Biochemist: What kind of surface does this minibinder cover on its target, a bacterial four-helix bundle protein?

The target's sequence is: MGWDEVKGYRDLVVWQRAMDLVPAVYAVARALPKEETYALGDQLRRAVVSIPANIAEGQARQHRKEFLQYLAIAKGSLAELTTLLLVVERIGYMSAETLAPARIALSRVASPLHGLITTLRHRTPEPQNPKTQKTQKTHKNLE

The 63-residue binder starts as: MKSIKEVVGDVPGLKLALEMYESGEAPADDAEAFIKDYAKVFKDDEEVQKRAKAALKWLEESQ

Co-folded model of the target and the binder:
């Protein structure tokens, strides 16, 4: 029960999990050496905030193709974040054990996000038959 | 227990979610999260709503 009517993207579980990922990654950024505050720390914070922001932006547009486009951007930010956490581990700032909470939170976003992206790429059961013909998969500009 | 196709018909996202759970590729709560979000995205599609509800029930019964 909410305090008011919740906006559509706030009801999305993938958005809620993306919001939960934010503090986990901020904890990683905060634990970095001071000289990384505006280097790796900044990159971590920007990447993680981008994920729920793009999910929200895509849902707010209320158009399936635009939603897919924004979800793809969020997926890109997840990949960036995954890589940044690997960098943090590889240079020896943090162990895998220390990074595990952030990685678990990340995987909880990745799975449903990939599912939505995959599904939205497939057409619904009522496809437009191309009143066109046969067309090879090549760059046919005609229907 | 009904087959996945009997539950969700040809709704491809719902079929995929349940198949990934059944194969062990996704845990139940990830499948549940996806099905709920898929229904939210297609909230005005009556067939999706009917099949998503059935998919969530099937998922609950399979655990």

Structural biologist: The modelled site is a mostly helical patch, where residues far apart in the target's sequence come together and hydrophobic side chains mix with charged ones. All the structures and changes in binding here are computed predictions, with none measured experimentally.

Biochemist: Take D30M, in the binder's third helix. What does Asp30 touch, and how does the mutant do?

Structural biologist: The starting design can't be placed reliably on the target, so Asp30 has no contacts I can name. The mutant ranks lower, and its placement is uncertain too. The starting design remains the baseline, meaning the best design so far, on which each substitution is made.

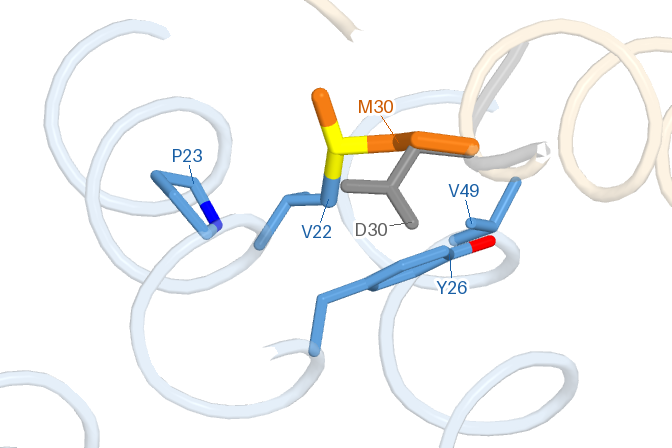
D30M near target Val22, Pro23, Tyr26 and Val49, with the previous binder overlaid on the new pose, the old side chain gray, the new one orange and target residues blue. Dashes in these pictures mark polar contacts in a single prediction; the text counts only contacts that most of the models share.

Biochemist: What about A33K, a turn further along that helix?

Structural biologist: Ala33 has no established partner either. With a long, positively charged lysine replacing its methyl group, the modelled interface deteriorates. No dependable binding arrangement emerges to show why.

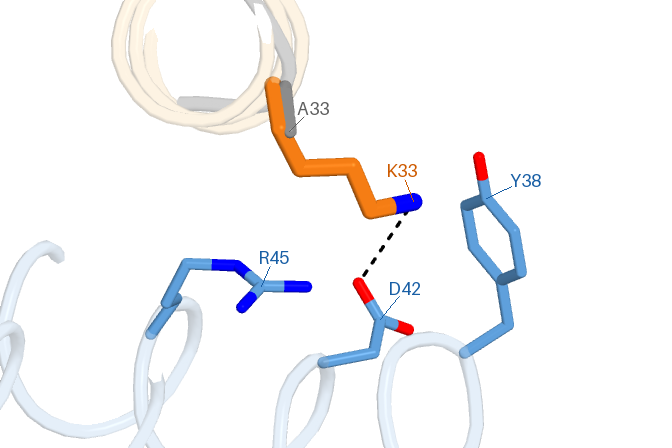
A33K with target Tyr38, Asp42 and Arg45, the previous binder overlaid on the new pose.

Biochemist: And A33S, at the same position?

Structural biologist: From the same unplaced alanine, serine also ranks lower, and the docking stays unresolved. Serine adds only a hydroxyl, so bulk alone seems unlikely to explain both results. It is also less favorable in a helix than alanine.

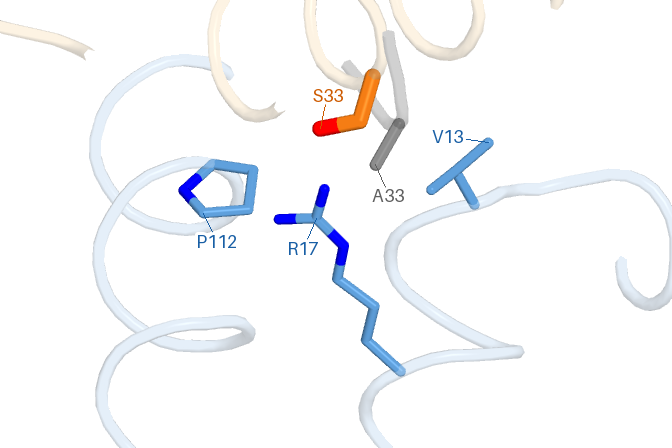
A33S with target Val13, Arg17 and Pro112.

Biochemist: How does serine do in place of the binder's Asp30, as D30S?

Structural biologist: The aspartate's partners are still unknown, and this mutant ranks below the baseline without settling on a site. Methionine and serine both remove a negative charge, which hints that the charge is useful.

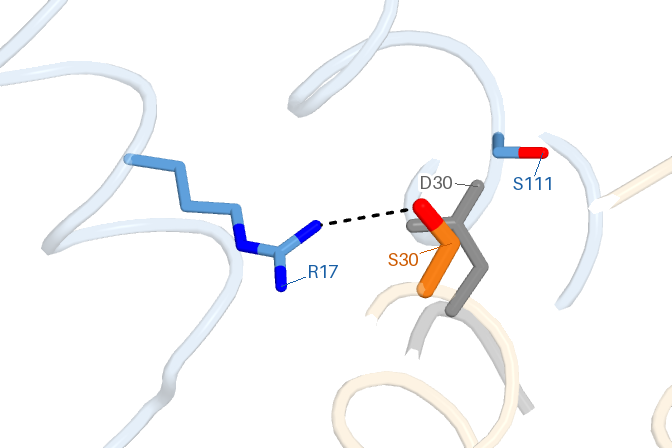
D30S with target Arg17 and Ser111.

Biochemist: D29A changes the neighboring aspartate in the third helix. What happens?

Structural biologist: I can't assign contacts to Asp29 in this baseline. The modelled interface deteriorates, and the binder's position remains doubtful. Alanine usually suits a helix, so the missing carboxylate is a more plausible cause than a disturbed fold.

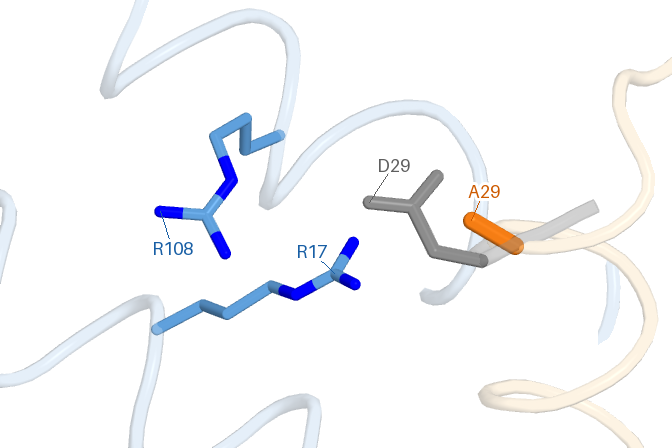
D29A with target Arg17 and Arg108.

Biochemist: What does a hydrophobic substitution, A33V, do?

Structural biologist: Ala33 again starts without defined contacts, and valine ranks lower. There is no trustworthy pose to inspect, but valine branches close to the backbone, which helices tend to disfavor. Alanine may offer a useful combination of small size and helix stability.

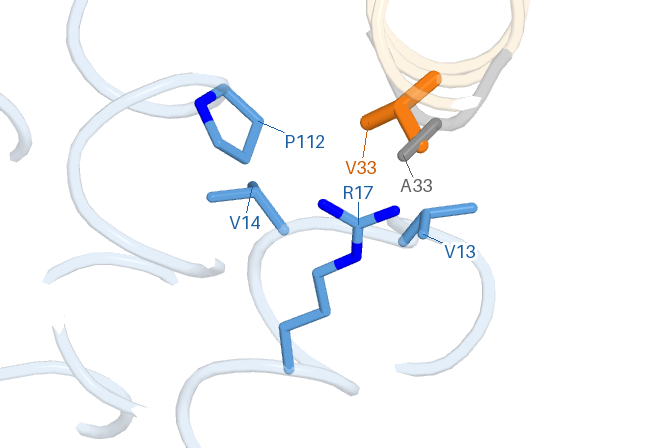
A33V with target Val13, Val14, Arg17 and Pro112.

Biochemist: And V41H, at the end of the binder's third helix?

Structural biologist: What Val41 touches is uncertain. The mutant, with a polar ring replacing a hydrophobic side chain, ranks lower. It isn't placed convincingly either, so contacts offer no explanation.

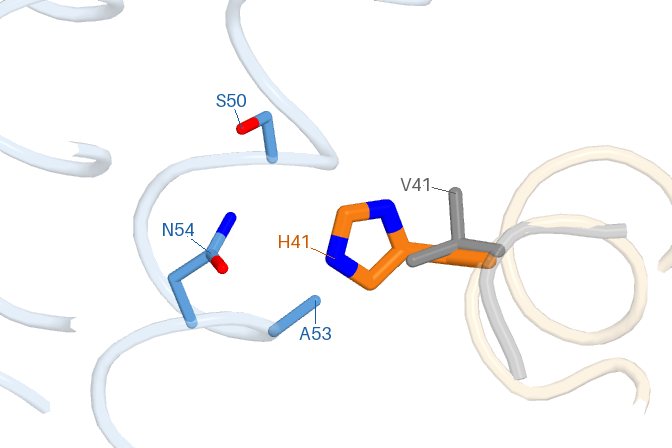
V41H with target Ser50, Ala53 and Asn54, the previous binder overlaid on the new pose.

Biochemist: What comes of putting proline in that helix, with D30P?

Structural biologist: It replaces the same aspartate of unknown contacts, and the modelled interface deteriorates, with the pose still unsettled. Proline constrains the backbone, but it is often tolerated near the start of a helix. Loss of the acid is a simpler guess, since it fits methionine and serine as well.

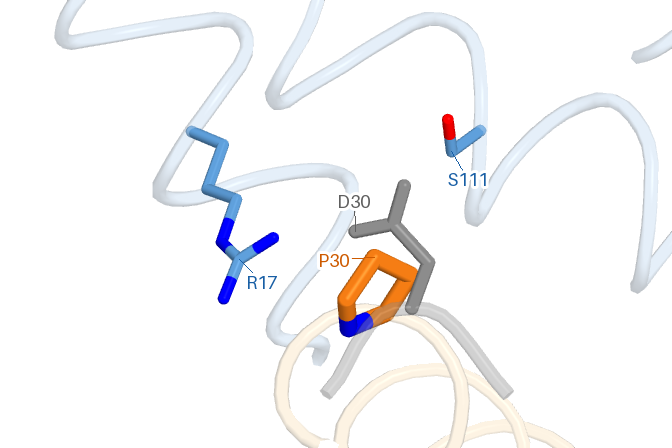
D30P with target Arg17 and Ser111.

Biochemist: How about G13M, in the loop before the binder's second helix?

Structural biologist: Gly13 has no identifiable partner, and methionine ranks lower, again without a clear docking position. The loop may need a backbone shape that glycine adopts easily, though that is only an inference.

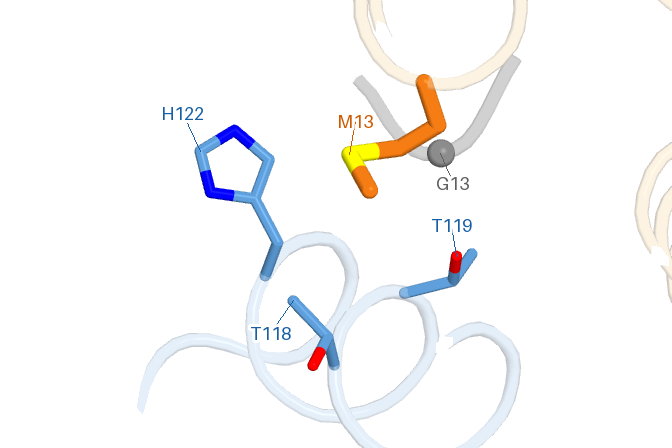
G13M with target Thr118, Thr119 and His122.

Biochemist: Back in the third helix, what does V41L give?

Structural biologist: Starting from Val41, whose contacts are undefined, the modelled interface improves. The binder now takes a definite position, with its Leu41 nestled against target Leu12, Phe67 and Leu116. Leucine probably reaches this hydrophobic cluster better than the shorter valine, and matches it better than polar histidine. V41L is carried forward in the baseline.

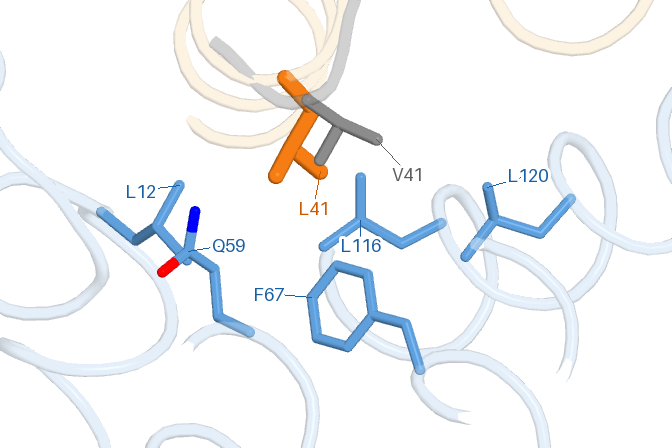
V41L with target Leu12, Gln59, Phe67, Leu116 and Leu120.

Biochemist: On that baseline, what is the effect of P12K?

Structural biologist: Binder Pro12 lies in a loop and rests against target His122. The mutant ranks about level with the baseline, so proline stays. Lys12 finds no lasting partner, which suggests that the His122 contact is dispensable here or that something offsets its loss.

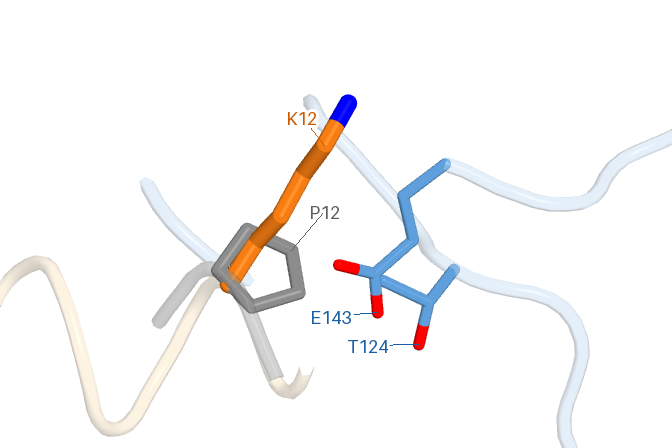
P12K with target Thr124 and Glu143, the previous binder overlaid on the new pose.

Biochemist: What surrounds the binder's Ala33 now, and how does A33E fare?

Structural biologist: Its methyl group sits against target Val13 and Pro112. Glutamate ranks far lower, and the binder loses its well-defined placement. A larger, charged group probably fits poorly against those nonpolar residues. A snug hydrophobic site would also account for lysine, serine and valine, each larger or more polar than alanine.

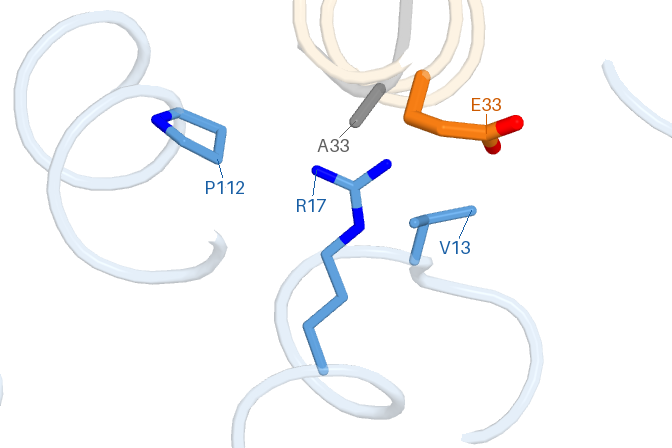
A33E with target Val13, Arg17 and Pro112.

Biochemist: And A26K, in the loop leading into the binder's third helix?

Structural biologist: Ala26 only grazes target Ser111. With lysine the modelled interface improves greatly, and A26K joins V41L in the baseline. Lys26 itself still just brushes Ser111, and the new contacts appear elsewhere. Binder Asp30 gains a hydrogen bond to target Ser111, while binder Tyr38 now lies against target Arg123 and hydrogen-bonds to it. The lysine may act indirectly, adjusting the loop and the seating of the helix, but its own contacts don't explain the gain.

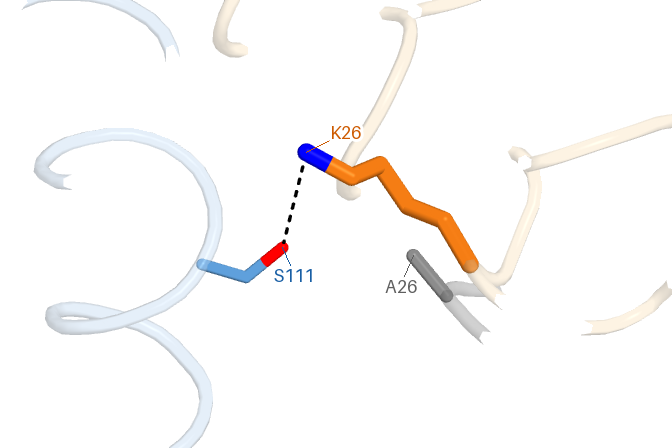
A26K with target Ser111.

Biochemist: With both substitutions in place, what does P12A do?

Structural biologist: Binder Pro12 still leans on target His122. The alanine mutant ranks much lower and can no longer be positioned with confidence. It is tempting to blame the loss of proline's ring, but lysine removes that too, with little effect on the earlier baseline. Either the replacement residue or the different baseline could matter, and the contacts don't tell us which.

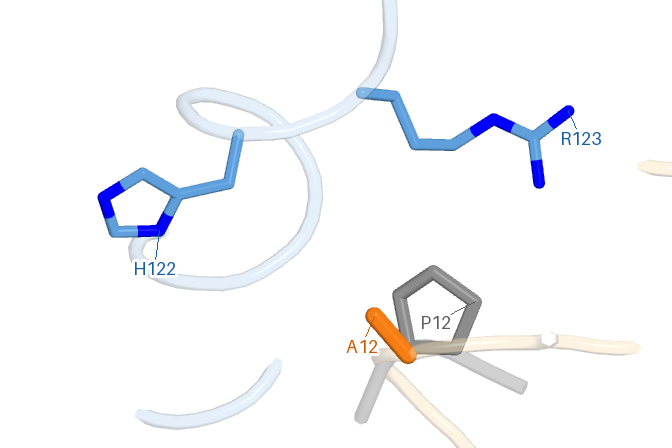
P12A with target His122 and Arg123.

Biochemist: What about F42N, in the loop just after the third helix?

Structural biologist: Binder Phe42 presses against target Arg64, Leu120 and Arg123. The modelled interface deteriorates with asparagine. Asn42 makes no persistent contact, and binder Tyr38 also loses its packing against Arg123. The aromatic ring likely covers the leucine and the arginines' hydrocarbon stems in a way a small amide can't, and it may help hold Arg123 beside the tyrosine.

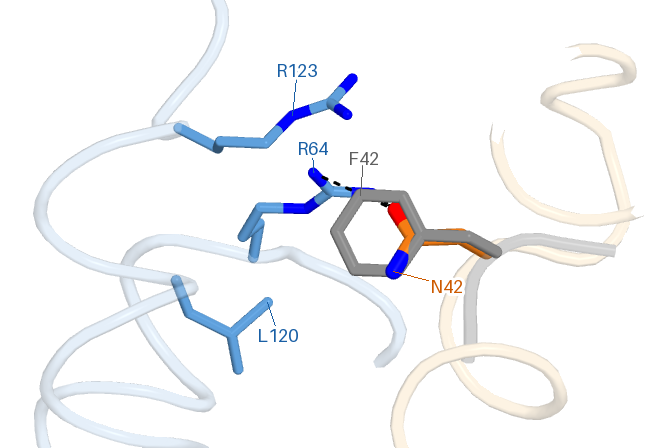
F42N with target Arg64, Leu120 and Arg123.

Biochemist: How does D44E, in the same loop, compare?

Structural biologist: Binder Asp44 has no consistent contact with the target. The ranking is essentially unchanged, so the baseline keeps aspartate. Glu44 finds no regular partner either, and lengthening an unengaged side chain while keeping its charge presumably alters little.

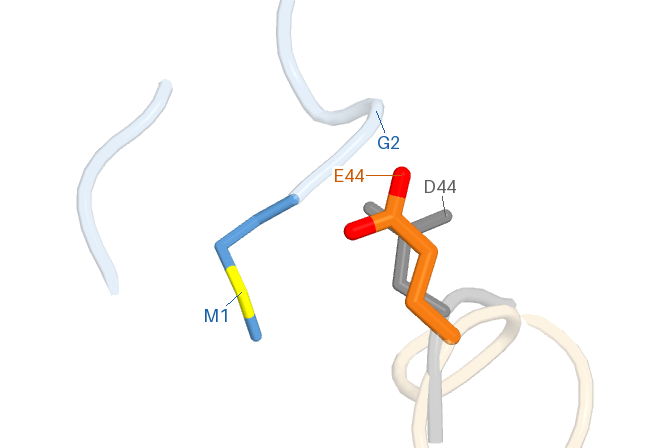
D44E with target Met1 and Gly2.

Biochemist: And L16Q, in the binder's second helix?

Structural biologist: Leu16 doesn't engage the target in any sustained way. This mutant ranks higher and becomes the baseline. Gln16 makes a glancing contact with target Thr118. A polar amide may suit that spot better than leucine does, although so light a touch doesn't fully explain the improvement.

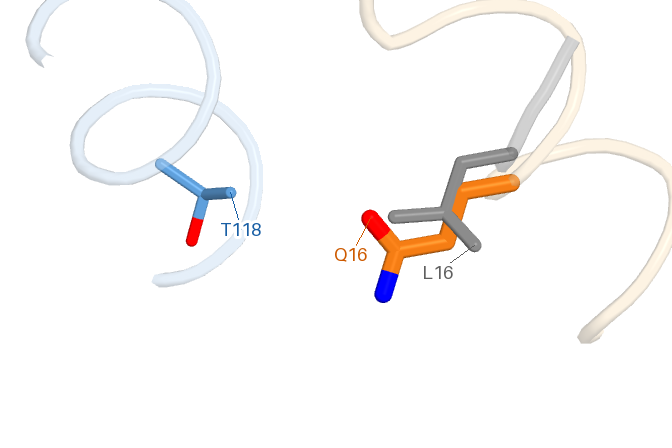
L16Q with target Thr118.

Biochemist: Which design is best overall?

Structural biologist: The one carrying V41L, A26K and L16Q. It ranks far higher than the start, and its interface is predicted with confidence.

Its sequence is: MKSIKEVVGDVPGLKQALEMYESGEKPADDAEAFIKDYAKLFKDDEEVQKRAKAALKWLEESQ

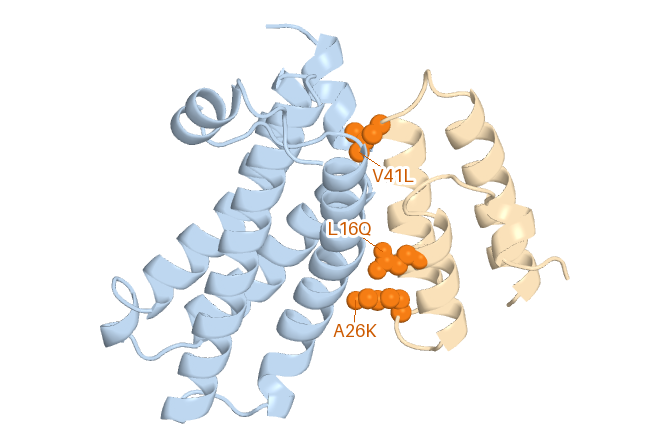
The whole final complex, with the target pale blue, the binder pale orange and the side chains from L16Q, A26K and V41L as orange spheres.

Biochemist: So what does this target want from a binder?

Structural biologist: The predictions favor a helix that presents nonpolar side chains of the right sizes. On the binder, that means a small Ala33 against target Val13 and Pro112, and a longer Leu41 against target Leu12, Phe67 and Leu116. Just beyond the helix, aromatic Phe42 covers target Arg64, Leu120 and Arg123. Binder Phe34 adds a ring over target Pro112, Gly115, Leu116 and Thr119, and Tyr38 meets target Thr119 and Arg123, though no mutant tests those two.

Around that core, the models favor acids facing the target's arginines. Binder Asp29 forms a salt bridge with Arg108 and Asp30 with Arg17, which may explain why replacing either ranks lower. Among the untested positions, binder Asp45 pairs with target Arg123, Asp37 hydrogen-bonds to the backbone of target Val13 and Val14, and Lys40 lies against target Asp11 and Leu12. At the margins, binder Lys26 and Gln16 are favored despite touching very little, and Pro12 is the safer choice beside target His122 and Arg123.

For predicted binding, avoid making the binder's Ala33 larger or more polar, removing the acids at 29 and 30, or putting polar residues at 41 and 42. The predictions also disfavor alanine at 12 and methionine in place of Gly13.